# Design review: a nanobody against ParE

Target, plasmid stabilization system protein ParE from Chryseobacterium (possibly a single domain of it): MKKVVWSVKAQKNYRDNLLYLKEFWTKKEIKKFMKAVDTAVVNISQNPYIGSAYEENIHYRKYLIVEQIYLYYRLTEKDEILLASFWNNYQNPEKLKKFLP

Starting nanobody (VHH): EVQLVESGGGLVQPGGSLRLSCAASGFIFSNYGMSWVRQAPGKGLEWIGRIDSGGSTNYNPSLKSLVTISRDNSKNTLYLQMNSLRAEDTATYYCARDILLSPGVVYPDLDFLFYWGQGTTVTVSS

Predicted structure:
Amino acid sequence: MKKVVWSVKAQKNYRDNLLYLKEFWTKKEIKKFMKAVDTAVVNISQNPYIGSAYEENIHYRKYLIVEQIYLYYRLTEKDEILLASFWNNYQNPEKLKKFLP
Amino acid sequence: EVQLVESGGGLVQPGGSLRLSCAASGFIFSNYGMSWVRQAPGKGLEWIGRIDSGGSTNYNPSLKSLVTISRDNSKNTLYLQMNSLRAEDTATYYCARDILLSPGVVYPDLDFLFYWGQGTTVTVSS
């Protein structure tokens, strides 16, 4: 398993998504999202290529968490997994390119 | 599957000390913050404190002098050291996975603690 590092932005995105979901989703749905994130992190740590390549920047890969929310990540030069951002695909895709670290 | 199992509870005399443990599995323990919460009989939940993935702690101001939270990431284990225990410290003690992943932003909101252990009971009595 590779070491997983959460970027400051990914940590903020995760917290912001939970705050947003708390207003609109049940606790059951929020727990499902958190479980999906846990599963994604384990799967990516075991196989960094499991996600799809991000066409706008091939150094990044994306992994579907729930419906329209993707986790963007990359493999660093230290052979570690950098979690870069959580992104809702209904948002402007041009902003995503600038949002990735 | 996320699992949290507390242990180390029991009967202790006033003034005594006790260390509780929380064994974690089903997630990458070192990536997550952890919290301790307690519930005295017939009372609501009381947040004790948290420790982030890097080892920095934040405590409930009313309990700060009585407790110390630590973690051993190599053993996937969270600890709560309690000293100078009093009868009012009688409670069920829970560990919970926290959303605080890095230092800086503190969310003492129990609504974000979705994964809890079953609890371990501490009774402080003569």
């Amino acid at each position: 398993m590779k070491k997983v590092v959460w970027s400051v932005k990914a940590q903020k995105n995760y917290r912001d998504n939970l705050l947003y979901l708390k207003e609109f989703w049940t606790k059951k749905e929020i727990k499902k999202f958190m479980k999906a994130v846990d599963t994604a992190v384990v799967n990516i740590s075991q196989n960094p290529y499991i996600g799809s390549a991000y066409e706008e920047n091939i150094h990044y890969r994306k992994y579907l968490i729930v419906e329209q929310i993707y986790l963007y990540y990359r493999l660093t030069e230290k052979d570690e997994i950098l979690l870069a951002s959580f992104w809702n695909n209904y948002q402007n895709p041009e902003k995503l390119k600038k949002f990735l670290p | 599957e996320v699992q949290l199992v507390e242990s180390g509870g029991g009967l202790v005399q006033p003034g005594g000390s006790l260390r509780l443990s929380c064994a974690a599995s089903g997630f990458i323990f070192s990536n997550y913050g952890m919290s301790w919460v307690r519930q005295a009989p017939g009372k609501g939940l009381e947040w004790i404190g948290r420790i982030d993935s890097g080892g920095s702690t934040n405590y409930n101001p009313s309990l700060k002098s009585l407790v110390t939270i630590s973690r051993d990431n190599s053993k996937n284990t969270l600890y709560l050291q309690m000293n100078s225990l009093r009868a009012e410290d009688t409670a069920t003690y829970y560990c919970a996975r926290d959303i605080l992943l890095s230092p800086g932003v503190v969310y003492p909101d129990l609504d974000f603690l979705f994964y809890w252990g079953q609890g371990t009971t501490v009774t402080v009595s003569s």

Numbering runs sequentially along each chain and follows no antibody scheme. Binding has not been measured, and all structures and outcomes here are computed predictions.

## The site

The site is mostly helical. The target offers nonpolar surface at Trp6, Leu18, Leu19, Ile30 and Met34, among charged residues that include Lys22, Lys27, Lys31 and Asp38.

The starting binder engages it mainly through CDR3. Binder Ile99, Leu101, Phe112, Phe114 and Tyr115 supply packing, while salt bridges join binder Arg97 to target Asp38 and binder Asp109 and Asp111 to target Lys22. Each variant is made from, and compared with, the best binder so far, called the template.

## CDR3 and CDR1 around target Trp6 and Tyr14

The edit p.Leu100Trp enlarges a CDR3 residue that has no steady target contact. The variant ranks better and becomes the template. Trp100 lies against target Trp6, Gln11 and Tyr14 and makes a backbone hydrogen bond to target Arg15, although binder Leu101 loses target Gln11. The broad indole probably covers surface that leucine cannot reach.

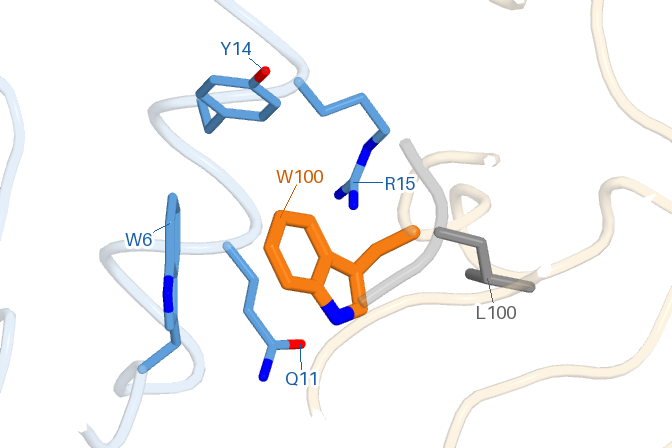
The edit p.Leu100Trp, with the old side chain in gray, the new one in orange, and target Trp6, Gln11, Tyr14 and Arg15 in blue. Only one of the repeated predictions is pictured each time, with dashes for its possible hydrogen bonds; the text goes by what most predictions agree on, which may be fewer bonds.

In CDR1, p.Asn31Ser shortens a residue that rests on target Trp6. Predicted binding is essentially unchanged, and the template stays. Ser31 only grazes target Val4 and Trp6. Binder Ile28 gains packing with target Met1, Val41 and Val42, while binder Asp109 loses its salt bridge to target Lys22, so gains and losses may cancel.

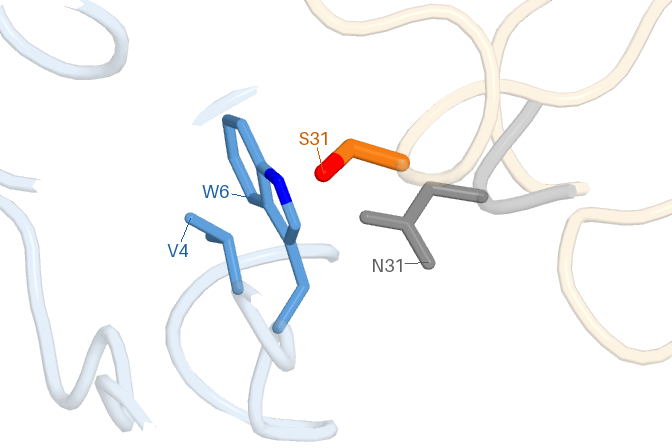
The edit p.Asn31Ser beside target Val4 and Trp6.

The next variant pairs p.Ile99Glu with p.Phe114Leu in CDR3. Ile99 touches target Tyr14 and Leu18, and Phe114 touches target Ile30 and Met34. Together the edits are predicted to strengthen binding greatly, and both enter the template.

Glu99 hydrogen-bonds to target Tyr14 and packs against it and Met34, while Leu114 meets target Met34 and Lys35. The pose shifts: binder Trp100 leaves target Trp6, Gln11 and Tyr14 for Arg15 and Leu19, and binder Leu101 gains target Trp6. A new polar anchor and a smaller hydrophobic side chain may let the loop seat better, but neither edit can be credited alone.

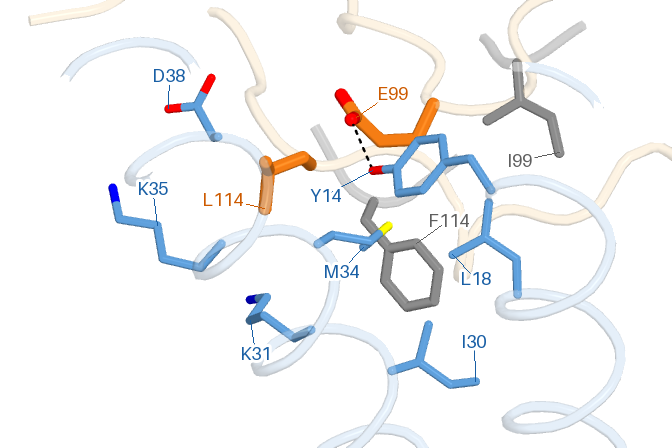
The edits p.Ile99Glu and p.Phe114Leu among target Tyr14, Leu18, Ile30, Met34 and Lys35.

## Along the charged helices and the Val4 strand

Binder Tyr115 hydrogen-bonds to target Lys35 and Asp38 and packs against the latter. Replacing it through p.Tyr115Trp is expected to hurt badly, and the edit is dropped. The variant cannot be placed reliably on the target. Tryptophan remains aromatic, so the missing hydroxyl or the extra bulk is the likely cost.

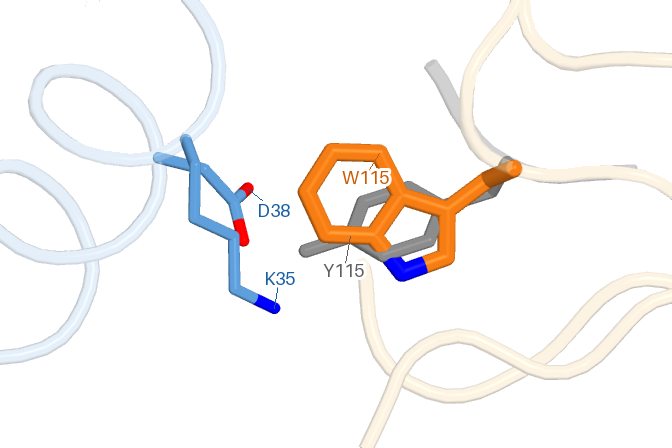
The p.Tyr115Trp variant laid onto the template's pose, with target Lys35 and Asp38.

Another variant combines p.Trp100Gln and p.Asp111Trp. Trp100 covers target Arg15 and Leu19, while Asp111 forms a salt bridge with target Lys22 and touches Lys27. The pair ranks far worse and is set aside. No dependable binding arrangement emerges. Losing either the aromatic surface or an acid beside two lysines could be responsible.

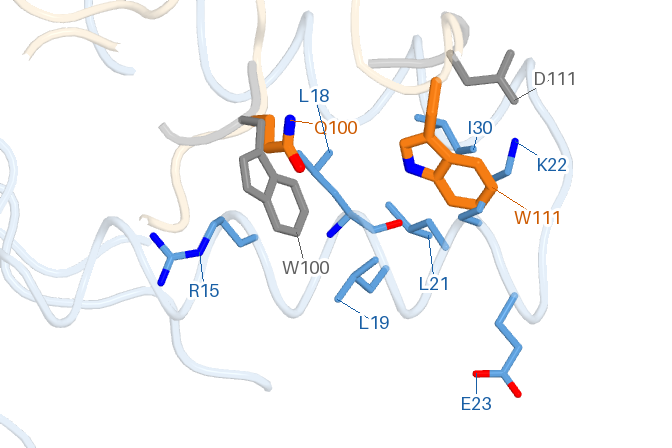
The edits p.Trp100Gln and p.Asp111Trp laid onto the template's pose, near target Arg15, Leu18, Leu19, Lys22 and Ile30.

With p.Gly104Asp, an acid replaces a CDR3 glycine that lacks any steady target contact. This is predicted to destabilize the complex severely, so glycine stays. Asp104 hardly reaches target Arg15. Binder Asn31 and Tyr115 lose their hydrogen bonds to target Val4 and Lys35, respectively, and binder Leu101 leaves target Tyr14, despite some new packing by binder Phe112 and Leu114. These scattered changes suggest that glycine permits a loop shape that aspartate disturbs.

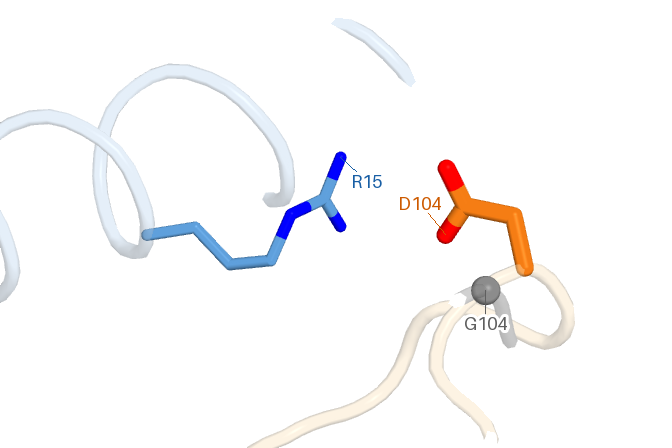
The edit p.Gly104Asp near target Arg15.

The edit p.Asn31Ser returns on a template where Asn31 hydrogen-bonds to the backbone of target Val4. Here it ranks worse and is not kept. Serine preserves that bond and packs against Val4, but binder Glu99 loses its hold on target Tyr14 and sits near the like charge of target Asp38. Binder Trp100 also loses target Leu19. These indirect costs seem to outweigh added packing by binder Ile28 and Phe112.

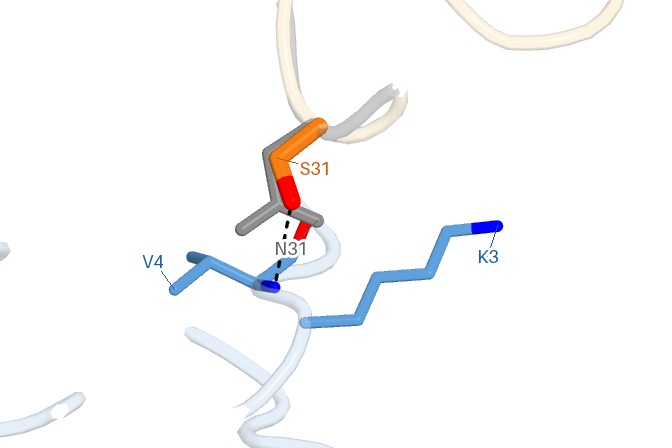
The edit p.Asn31Ser with target Lys3 and Val4, the old binder laid onto the new pose.

The edit p.Tyr115Ile puts a branched aliphatic residue in place of the tyrosine bonded to target Lys35 and Asp38. It is predicted to impair binding sharply, leaving the template as it is. The binder's placement becomes uncertain. Isoleucine's side chain cannot form hydrogen bonds, and hydrophobicity alone appears insufficient here.

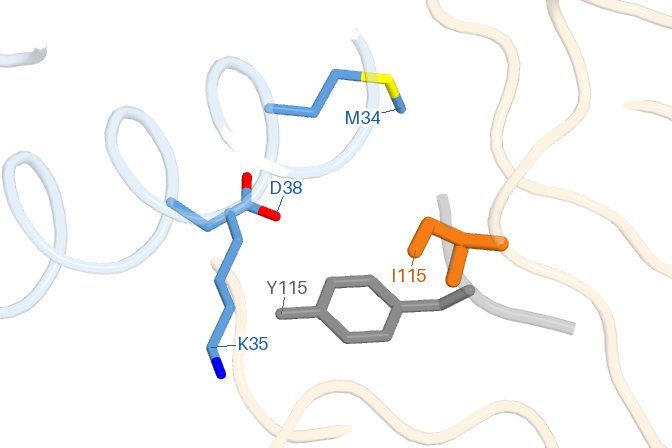
The edit p.Tyr115Ile with target Met34, Lys35 and Asp38.

Next, p.Leu101Ile accompanies p.Tyr115His. Leu101 nestles against target Trp6, Gln11 and Tyr14, and Tyr115 bonds to target Lys35 and Asp38. The variant ranks far worse, and neither edit is retained. Its modelled pose is too doubtful to yield contacts. Isoleucine's branching near the backbone may fit poorly, or histidine may fall short of tyrosine's partners.

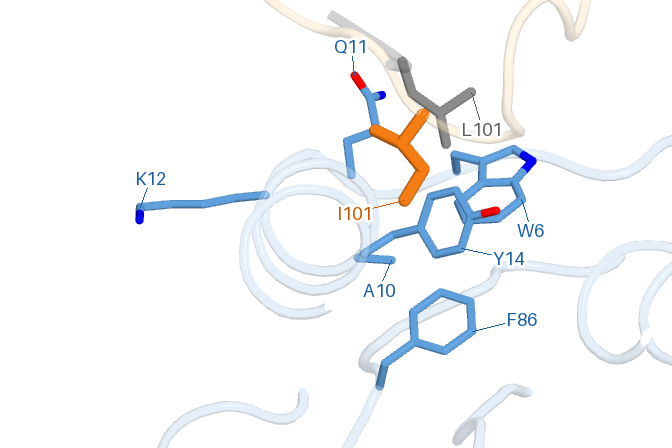
The edit p.Leu101Ile among target residues including Trp6, Gln11 and Tyr14.

## The middle of CDR3, the CDR1 contact and target Asp38

The edit p.Pro103Ser changes a CDR3 residue with no lasting target contact. It is expected to help, and the variant becomes the template. Ser103 makes no steady contact either, and binder Ser102 loses a hydrogen bond to target Arg15, so the contacts do not explain the gain. Relief of proline's backbone constraint is one possibility.

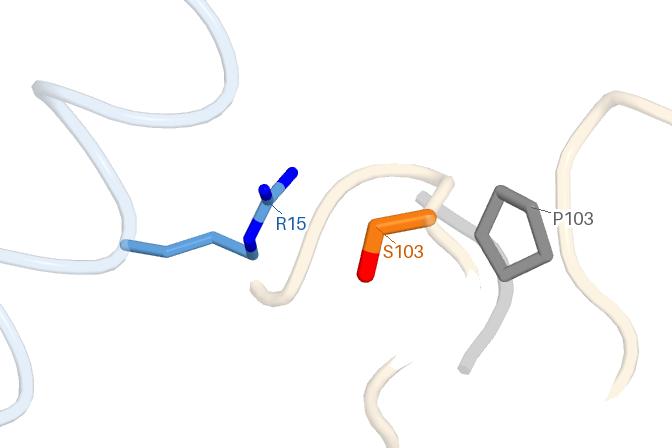
The edit p.Pro103Ser near target Arg15.

On this template, p.Asn31Ser is combined with p.Val106Pro. Asn31 bonds to the backbone of target Val4 and rests on Trp6, whereas binder Val106 has no steady partner. The combination is predicted to weaken binding and is discarded. Ser31 merely brushes those target residues, and Pro106 gains no stable contact. A looser CDR1 is a plausible cause, though proline's share is unknown.

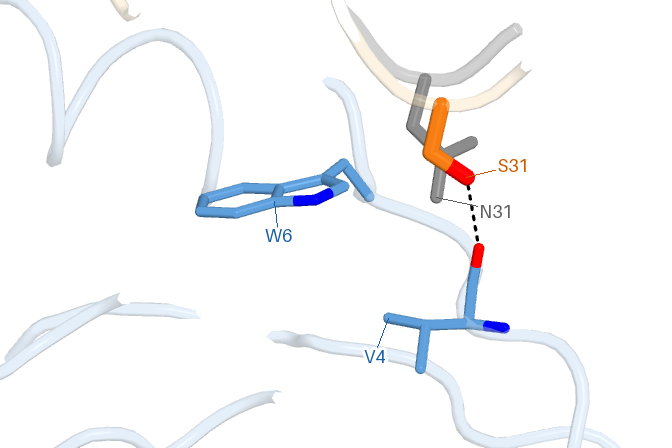
The edit p.Asn31Ser next to target Val4 and Trp6.

At the base of CDR3, p.Arg97Met replaces the arginine that pairs with target Asp38. The result ranks far worse, so arginine remains. No trustworthy pose is found. Methionine is long and flexible but neutral, which points to the salt bridge as the important feature.

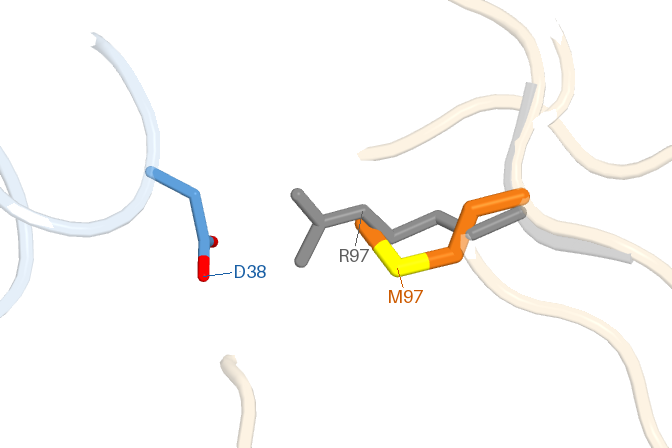
The p.Arg97Met variant laid onto the template's pose, with target Asp38.

Another pairing joins p.Asn31Ser to p.Pro108Gly. Asn31 holds target Val4 and Trp6, while binder Pro108 makes no consistent contact. These edits are expected to hurt and are not carried forward. Ser31 keeps only a faint touch on target Val4, and Gly108 finds no steady partner. The lost CDR1 contacts may matter, as may a more flexible CDR3.

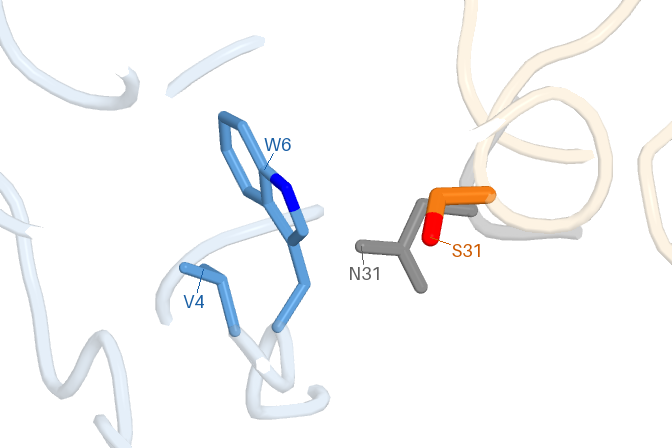
The edit p.Asn31Ser, shown with target Val4 and Trp6.

Made alone on the same template, p.Asn31Ser again replaces the residue that engages target Val4 and Trp6. It is predicted to weaken binding greatly, and Asn31 stays. Serine scarcely meets target Val4, and binder Ile28 loses its packing there too. This edit could therefore account for both paired results, although the contacts do not clearly explain why it costs more alone. Its neutral effect earlier suggests that asparagine's value depends on the shifted pose.

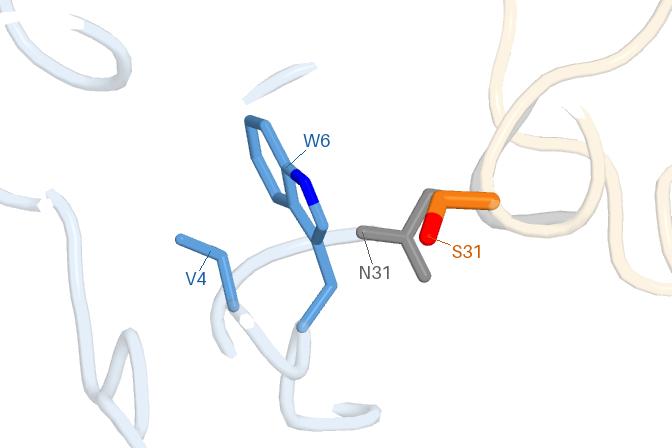
Target Val4 and Trp6 beside the edit p.Asn31Ser.

## The hydrophobic face and its borders

The reversion p.Trp100Leu removes the indole lying across target Arg15 and Leu19. It ranks far worse, and the template keeps tryptophan. Leu100 touches target Arg15 but misses Leu19, and binder Leu114 loses target Asp38, although binder Ser102 regains its bond to target Arg15. Tryptophan outranks leucine in both poses, probably because it spans more surface.

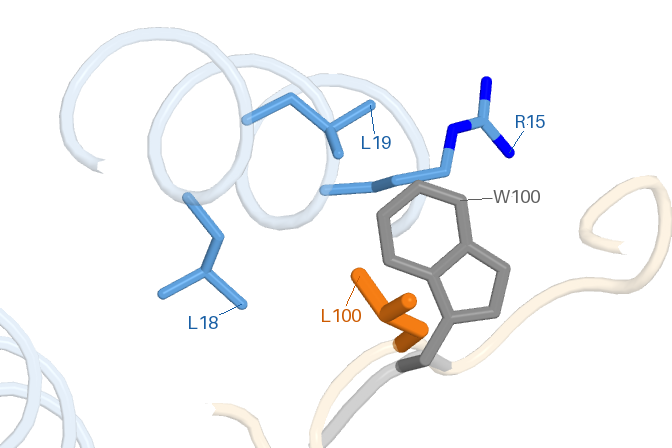
The edit p.Trp100Leu with target Arg15, Leu18 and Leu19.

The edits p.Asn31Ser and p.Gly104Asp now come together, the first at the contact with target Val4 and Trp6, the second at a glycine with no steady partner. They are predicted to destabilize the complex substantially, and both are dropped. Ser31 keeps the backbone hydrogen bond but loses target Trp6, Asp104 makes no lasting contact, and binder Leu114 leaves target Asp38. Each edit has ranked worse alone, so both may contribute.

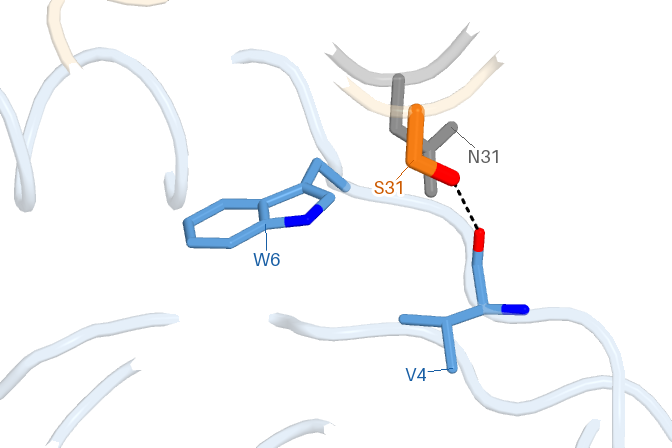
A close-up of p.Asn31Ser with target Val4 and Trp6.

A further variant carries p.Phe112His and p.Leu114Trp. Phe112 sits against target Leu18, Lys22 and Ile30, and Leu114 against target Met34, Lys35 and Asp38. The pair is predicted to impair binding severely and is not adopted. The binder has no well-defined placement. Histidine may be too polar for its patch, or tryptophan too large for the space leucine occupies.

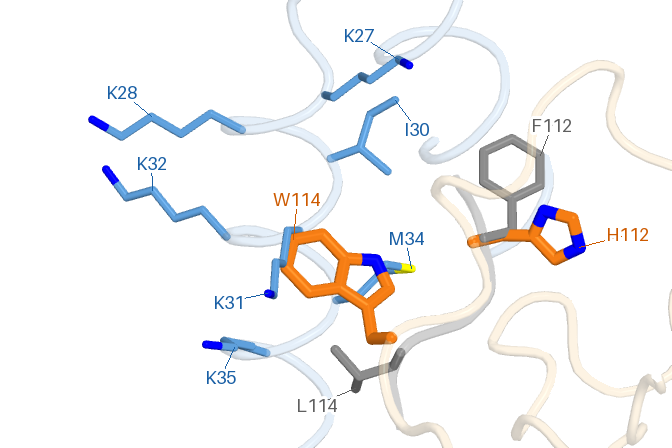
The edits p.Phe112His and p.Leu114Trp laid onto the template's pose, near target Lys27, Ile30, Lys31, Met34 and Lys35.

With p.Tyr115Glu, an acid replaces the tyrosine that packs against and hydrogen-bonds to target Asp38. This variant ranks far worse, and the template stands. Its position on the target is unresolved. Repulsion from Asp38 is plausible, but neutral replacements also fare poorly, so the shared cause is more likely the loss of tyrosine's combination of ring and hydroxyl.

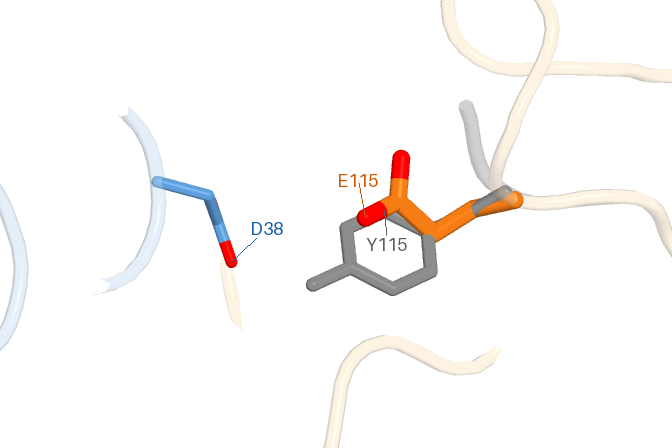
The p.Tyr115Glu variant laid onto the template's pose, with target Asp38.

## The whole interface

The best design is the template established by p.Pro103Ser, which also carries p.Ile99Glu, p.Leu100Trp and p.Phe114Leu. It ranks far better than the starting nanobody, and its interface is predicted with confidence.

Final sequence: EVQLVESGGGLVQPGGSLRLSCAASGFIFSNYGMSWVRQAPGKGLEWIGRIDSGGSTNYNPSLKSLVTISRDNSKNTLYLQMNSLRAEDTATYYCARDEWLSSGVVYPDLDFLLYWGQGTTVTVSS

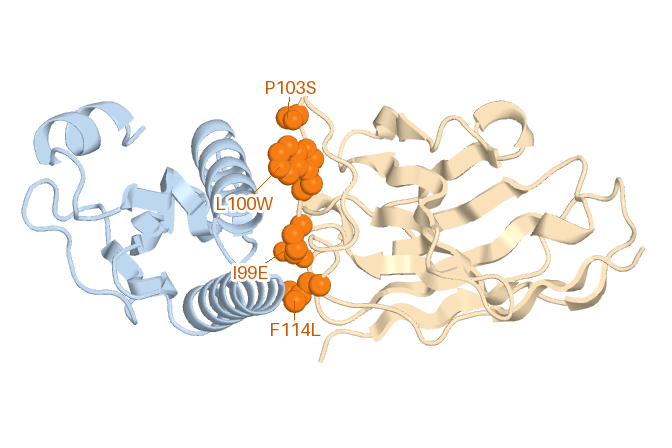
The final complex, with the target in pale blue, the binder in pale orange and the side chains that differ from the start as orange spheres.

The predictions favor a CDR3 that covers the target's nonpolar surface with side chains of fitting size. Binder position 100 suits a broad aromatic over target Arg15 and Leu19. Binder Leu101 lies against target Trp6, Gln11 and Tyr14, binder Phe112 against target Leu18 and Ile30, and binder Leu114 against target Met34, though none of these three is tested alone.

Around that packing, the favored polar residues are a positive Arg97 and a hydrogen-bonding Tyr115 facing target Asp38, and the amide-bearing Asn31 at target Val4 and Trp6. Binder Glu99 bonds to target Tyr14, and binder Asp109 and Asp111 complement the target's Lys22 and Lys27 patch, but the separate value of each acid is unknown. Within the loop, serine is preferred to proline at 103 and glycine to aspartate at 104, perhaps for reasons of backbone shape.

In this pose, the predictions argue against neutralizing binder Arg97, shrinking Trp100, shortening Asn31 to serine, placing aspartate at 104, or exchanging Tyr115 for a bulkier, aliphatic or acidic side chain.